Mutating a nanobody against a Sporosarcina ketopantoate reductase family protein

The target is a ketopantoate reductase family protein from Sporosarcina: MLRKVLINCMINPLTAILQLRNGELLERKHAKILFDELFLEISNAFPEMQESLPKDAIEEVCRKTALNQSSMLKDRLNGNSMEIETIVTAVIKMAEKKGTPLPILKTLEKILFVLDGDDCS

The starting nanobody, numbered sequentially along its chain, is: QVQLQESGGGLVQAGGSLRLSCAASGTILSIYAMGWYRQAPGKEREFVAAIFRSGFTAYADSVKGRFTISRDNAKNTVYLQMNSLKPEDTAVYYCAVDATDRITGLRELYWGQGTQVTVSS

All structures and binding effects described here are computed rather than measured.

The first variant, F52N+S54R+Y59N, underperforms the starting design by a wide margin in silico. In the nanobody's CDR2, F52 originally rests against target G23, E24, E27, A66 and L67, S54 hydrogen bonds to target E27, and Y59 only grazes target E60. The variant cannot be placed reliably on the target. Trading a broad aromatic ring for a small amide may remove important packing, though the three mutations cannot be separated. The starting design remains the baseline.

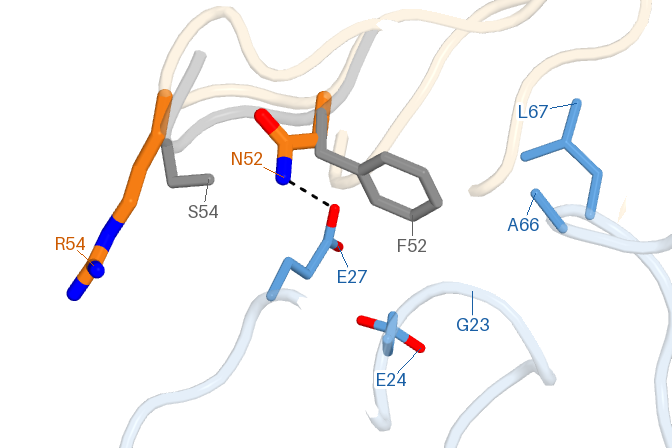
F52N and S54R beside target G23, E24, E27, A66 and L67, with old side chains in gray, new ones in orange and target residues in blue. In every panel, a dashed line is a polar contact in that particular model; the text follows the consensus of the predictions, so the two can differ.

Y32D+F56L+D98F gives a large predicted loss. In CDR3, D98 had formed a salt bridge with target R21, whereas the uncharged F98 lies against target R21, L67 and N68. The new D32 in CDR1 takes over the bridge, and L56 in CDR2 meets target E24, E27 and R28 instead of L26 and E27. The nanobody shifts, and its F52 leaves target L67. Pairing R21 from a different loop may be a poor substitute, and the baseline stays.

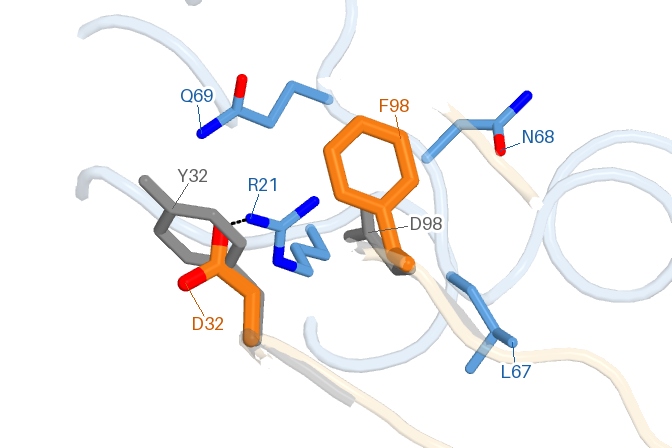
D98F and Y32D near target R21, L67, N68 and Q69, with the old binder laid onto the new pose.

F52W+D98E+R107Y comes out ahead in the prediction and becomes the baseline. The larger W52 gives up target L67 but keeps the rest of the old ring's patch and hydrogen bonds to the backbone of target A66. E98, one carbon longer than aspartate, retains the salt bridge with target R21, adds a hydrogen bond to target Q69 and no longer sits near the target's negative E24. In CDR3, R107 had paired with that E24 but lay close to the target's positive R21 and R28; the neutral Y107 rests on target L77 instead.

The pose adjusts too. Nanobody Y32 now lies against target R21 and E24 and hydrogen bonds to the latter, while framework Y37 loses its hydrogen bond to target N68. New hydrogen bonds and less charge repulsion plausibly contribute, but no single mutation can take the credit.

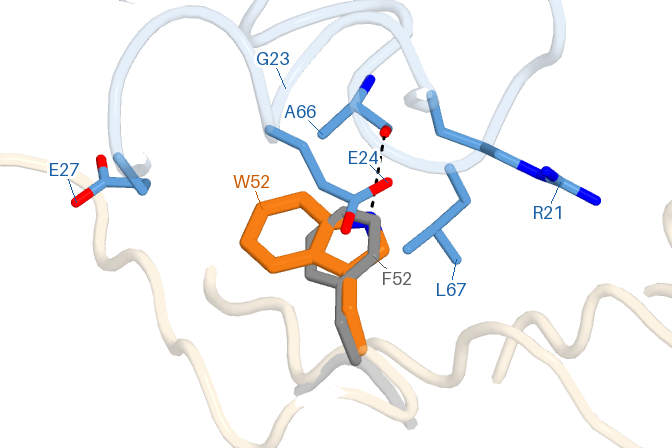
F52W among target R21, G23, E24, E27, A66 and L67, with the old binder laid onto the new pose.

With W52L+F56Y+E98D, predicted binding is greatly reduced. L52 touches target E27 and R63, losing the indole's hydrogen bond and much of its patch, and position 56 moves from target E27 and R28 to R63. In this shifted pose, D98 has no bridge to target R21 and sits against the like-charged E24. Aspartate made that bridge in the starting design, so its shorter reach is unlikely to be the whole explanation.

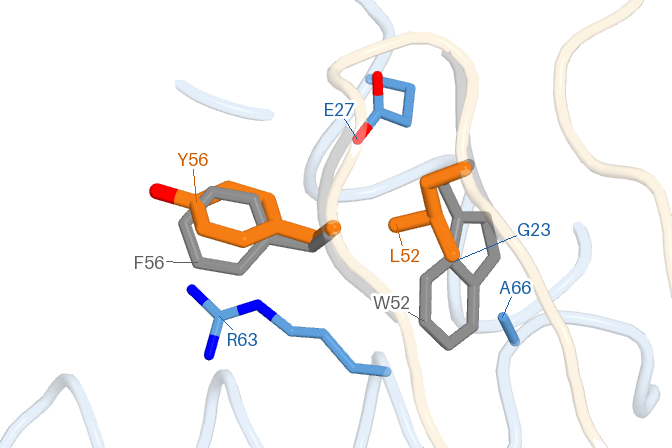
W52L and F56Y near target G23, E27, R63 and A66, with the old binder laid onto the new pose.

A33Y+W52R+E98S falls far behind the baseline in the prediction, with no dependable binding pose. Serine cannot reproduce the salt bridge from E98 to target R21, and arginine replaces the broad face of W52 with a flexible, charged chain. In CDR1, A33 already touches target L67, so a tyrosine there may be too bulky.

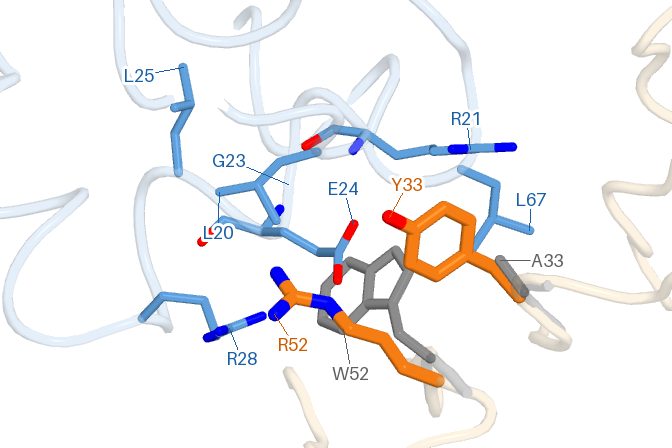
W52R and A33Y laid onto the earlier pose, near target residues including R21, G23, E24 and L67.

G35N+W52Y+S54Y is expected to reduce affinity sharply. In the baseline, G35 of CDR1 just brushes target L67, and S54 is at the fringe of target E24 and R28. Both grow, while tyrosine at 52 offers a smaller ring with its hydrogen bond donor in a different place. No convincing complex emerges, so crowding and poorer ring packing remain only possibilities.

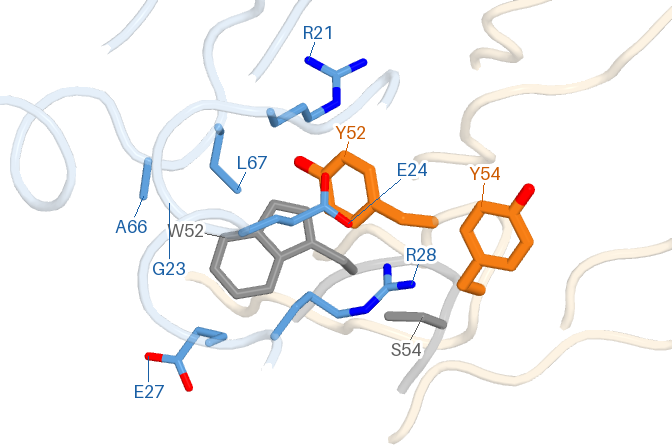
W52Y and S54Y beside target R21, G23, E24, E27, R28, A66 and L67.

For Y32R+M34S+A50W, the predicted loss is large and the pose unresolved. Y32 had lain against target R21 and E24, and an arginine there might attract the glutamate but repel its positive neighbor. Nanobody M34 and A50 have only marginal contact with target L67. Methionine at 34 usually points into a nanobody's core, so serine could loosen CDR1, while tryptophan at 50 may not fit.

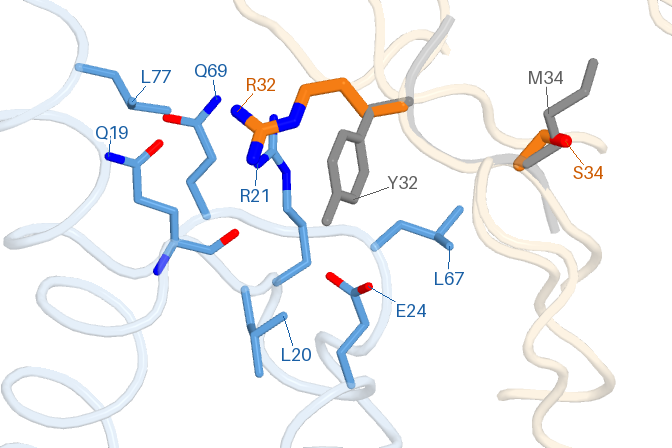
Y32R and M34S laid onto the earlier pose, near target residues including R21, E24 and L67.

G35D+F56I+A96G underperforms heavily in silico. Nanobody G35 and A96 both sit at the edge of target L67, while F56 leans on target E27 and R28. Aspartate at 35 could bury a charge beside the leucine, and glycine could make the base of CDR3 floppier. Without a trustworthy pose, the loss cannot be assigned to any one mutation.

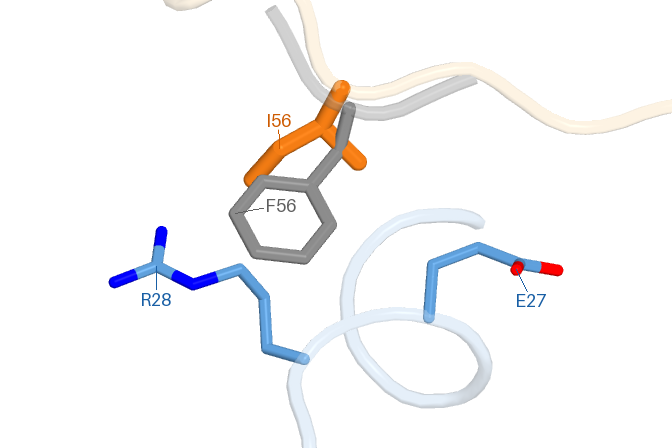
F56I laid onto the earlier pose, beside target E27 and R28.

Predicted binding drops steeply with Y32F+E98L+Y107W. Phenylalanine lacks the hydroxyl of Y32, a residue that hydrogen bonds to target E24, and leucine cannot make the polar links from E98 to target R21 and Q69. W107 enlarges a ring that had touched target L77. The new contacts are uncertain, but the result suggests that hydrophobic bulk cannot replace polar partners here.

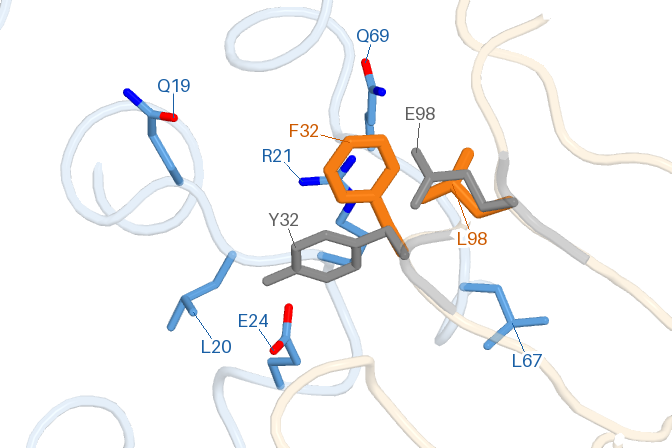
E98L and Y32F laid onto the earlier pose, near target Q19, L20, R21, E24, L67 and Q69.

A50L+W52L+L109I comes out far behind in the prediction and yields no reliable pose. Leucine at 52 again removes the indole that spans target G23, E24, E27 and A66. The other mutations reshape the surface around target L67, which A50 skims and CDR3's L109 presses against. All three new side chains are hydrophobic, so shape probably matters as well as oiliness.

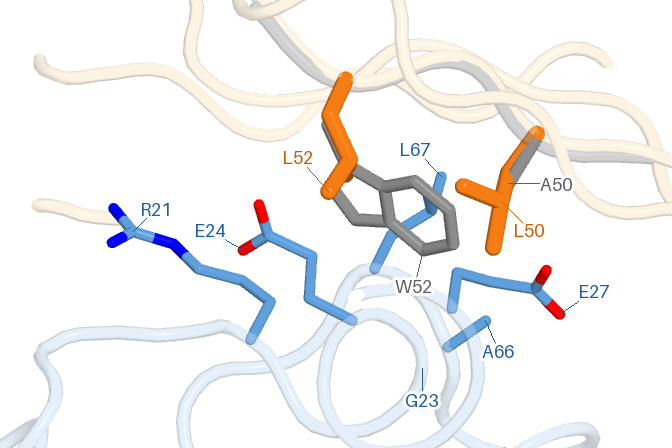
W52L and A50L laid onto the earlier pose, near target R21, G23, E24, E27, A66 and L67.

Y32P+S54K+L109F brings a large predicted loss. Proline removes the ring that met target R21 and E24 and may distort CDR1. Lysine at 54 adds a positive charge near both E24 and R28 of the target, and phenylalanine at 109 could crowd target L67. These are inferences from the baseline, since the variant has no well-defined placement.

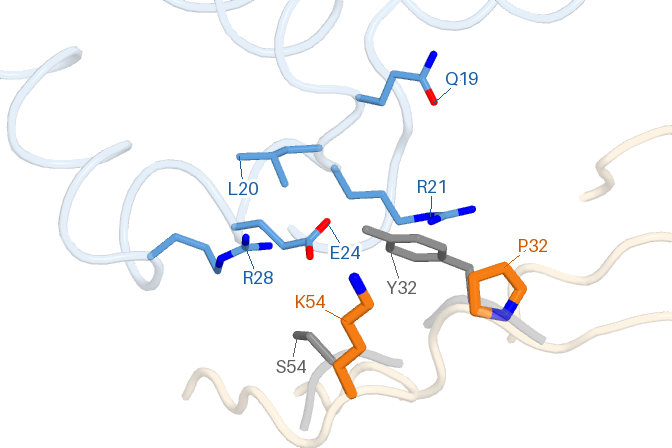
Y32P and S54K beside target Q19, L20, R21, E24 and R28.

Y32T+A50K+L109M is expected to reduce affinity greatly, and its pose is also uncertain. Threonine keeps a hydroxyl but is probably too short to reach target E24 as Y32 does. Lysine at 50 brings a charge toward the target's nonpolar L67, while methionine replaces the leucine resting on it with a more flexible chain.

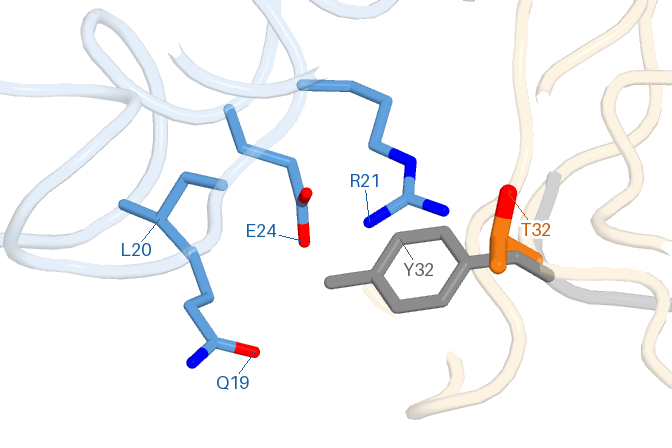
Y32T laid onto the earlier pose, near target Q19, L20, R21 and E24.

With A33D+A50N+L109F, the nanobody strongly underperforms in silico. All three positions border target L67, with A33 and L109 in direct contact. There is no credible new pose to inspect, but a charge, a polar amide and a larger ring together seem a poor lining for a site that holds a leucine.

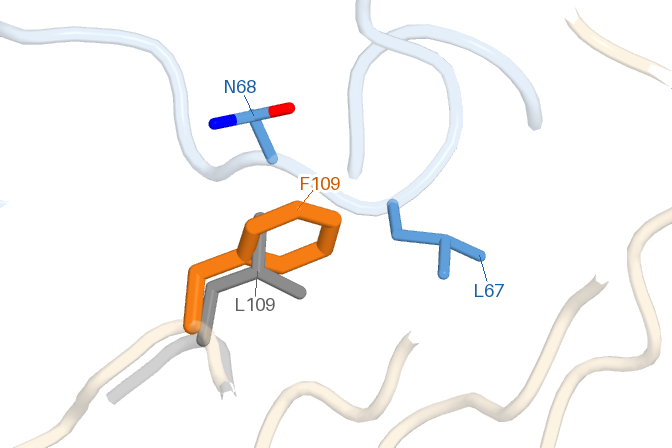
L109F laid onto the earlier pose, beside target L67 and N68.

Predicted binding is improved by F56T+D101N+L106R, and these mutations join F52W+D98E+R107Y in the baseline. The smaller T56 keeps contact with target E27 but lets go of R28. In CDR3, R106 lies against target N78 as leucine did, and position 101 has no lasting target contact before or after. Framework Y37 gains a hydrogen bond to the backbone of target R63, which may help, but the mutated residues' own contacts do not explain the gain.

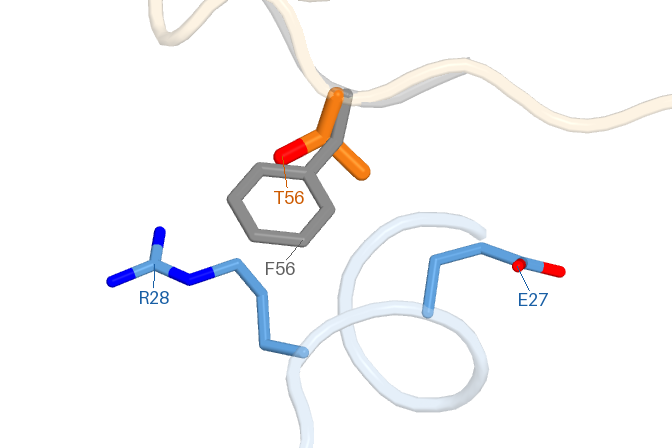
F56T beside target E27 and R28.

L29S+T56I+T100E outperforms that baseline in silico and is carried forward. Isoleucine keeps threonine's branched shape with more hydrocarbon, and it touches target R28 as well as E27, plausibly along their nonpolar stems. Nanobody positions 29 and 100 make no consistent target contact in either form, though indirect effects are possible. I56 also appeared in G35D+F56I+A96G, which hints that its companions drove that loss.

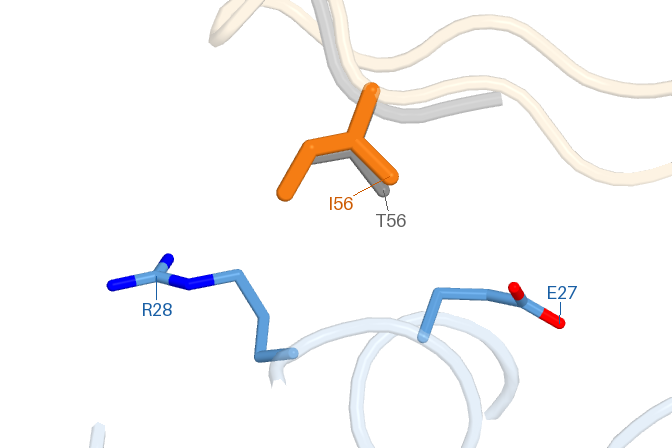
T56I beside target E27 and R28.

A50V+A96Q+R106H lands far behind the new baseline in the prediction, without a settled pose. Both alanines lie just at the edge of target L67, and larger side chains may intrude on its space or disturb the nanobody's own packing. Histidine at 106 could also weaken the contact that arginine made with target N78.

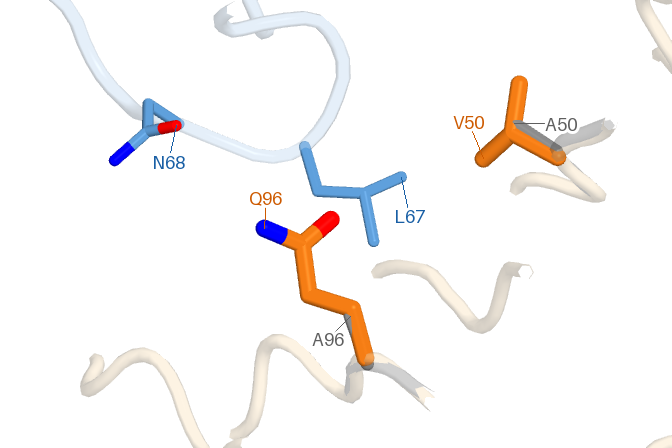
A50V and A96Q laid onto the earlier pose, beside target L67 and N68.

For Y32W+G35R+L109V, predicted binding is much reduced. Tryptophan may not reproduce the hydrogen bond from Y32 to target E24. Near target L67, arginine puts a long, charged chain where G35 had none, and valine shortens the reach of L109. The complex is too uncertain to tell these effects apart.

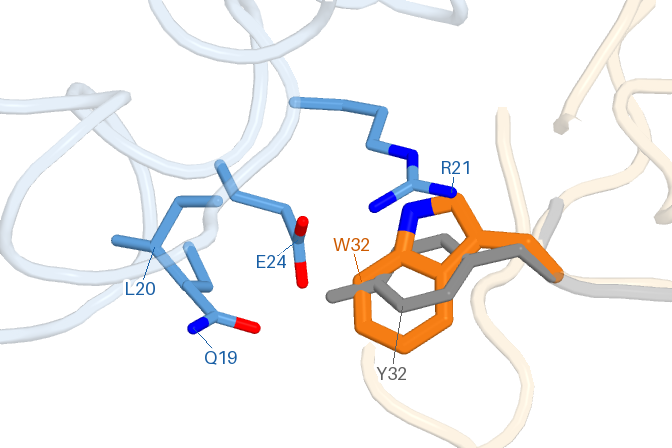
Y32W laid onto the earlier pose, near target Q19, L20, R21 and E24.

T57R+A96I+E98D gives a predicted loss, milder than the earlier ones, and the baseline stays. D98 keeps the salt bridge with target R21 but loses the glutamate's hydrogen bond to target Q69 and its contact with L67. I96 now reaches that leucine, position 57 in CDR2 still only grazes target E27, and nanobody W52 slips off E27. The pattern suggests that glutamate's extra length lets it serve several partners at once.

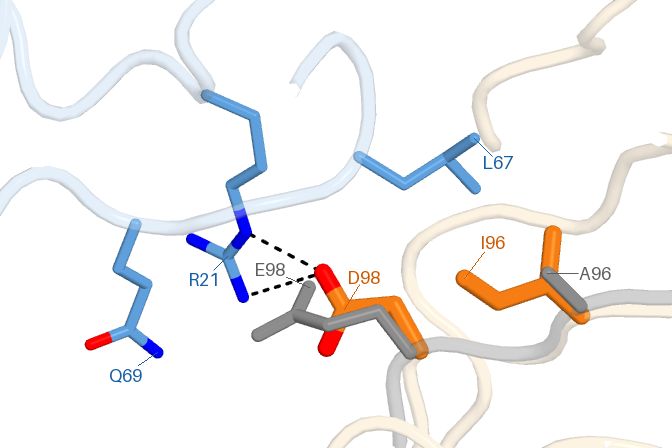
E98D and A96I beside target R21, L67 and Q69.

The best design overall therefore carries L29S+F52W+F56I+D98E+T100E+D101N+L106R+R107Y. It comes out far ahead of the start in the prediction, with a confidently modelled interface.

Its sequence is: QVQLQESGGGLVQAGGSLRLSCAASGTISSIYAMGWYRQAPGKEREFVAAIWRSGITAYADSVKGRFTISRDNAKNTVYLQMNSLKPEDTAVYYCAVEAENRITGRYELYWGQGTQVTVSS

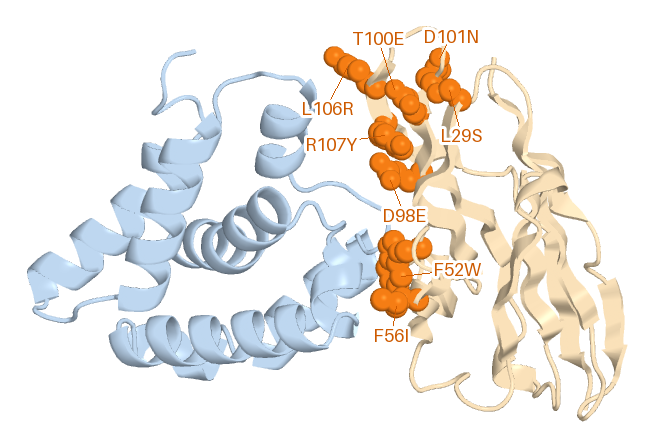
The whole final complex, with the target in pale blue, the binder in pale orange and side chains that differ from the start as orange spheres.

Against this target, the predictions favor a nanobody built around W52, E98 and Y32. Tryptophan spreads a broad ring over target G23, E24, E27 and A66. Glutamate pairs with target R21 while reaching Q69 and L67, and tyrosine lies against target R21 while hydrogen bonding to E24. Every variant that replaces one of these residues falls behind, although always alongside other mutations.

Around target L67, the favored lining is small residues at nanobody positions 33, 35, 50 and 96, with leucine at 109. Positions 56 and 106 appear more tolerant, with isoleucine on target E27 and R28 and arginine on target N78 in the best design. The framework also contributes: Y37 hydrogen bonds to the target backbone at R63, K64 and A66, E44 pairs with target K64, and F47 rests on target R63 and A66.

The predictions argue against adding charge or bulk around target L67, shrinking the ring at nanobody position 52, or removing the polar groups at 32 and 98. Because the target's R21, E24 and R28 form a patch of mixed charge, they also suggest caution with any charged side chain that reaches its partner only by approaching a like charge.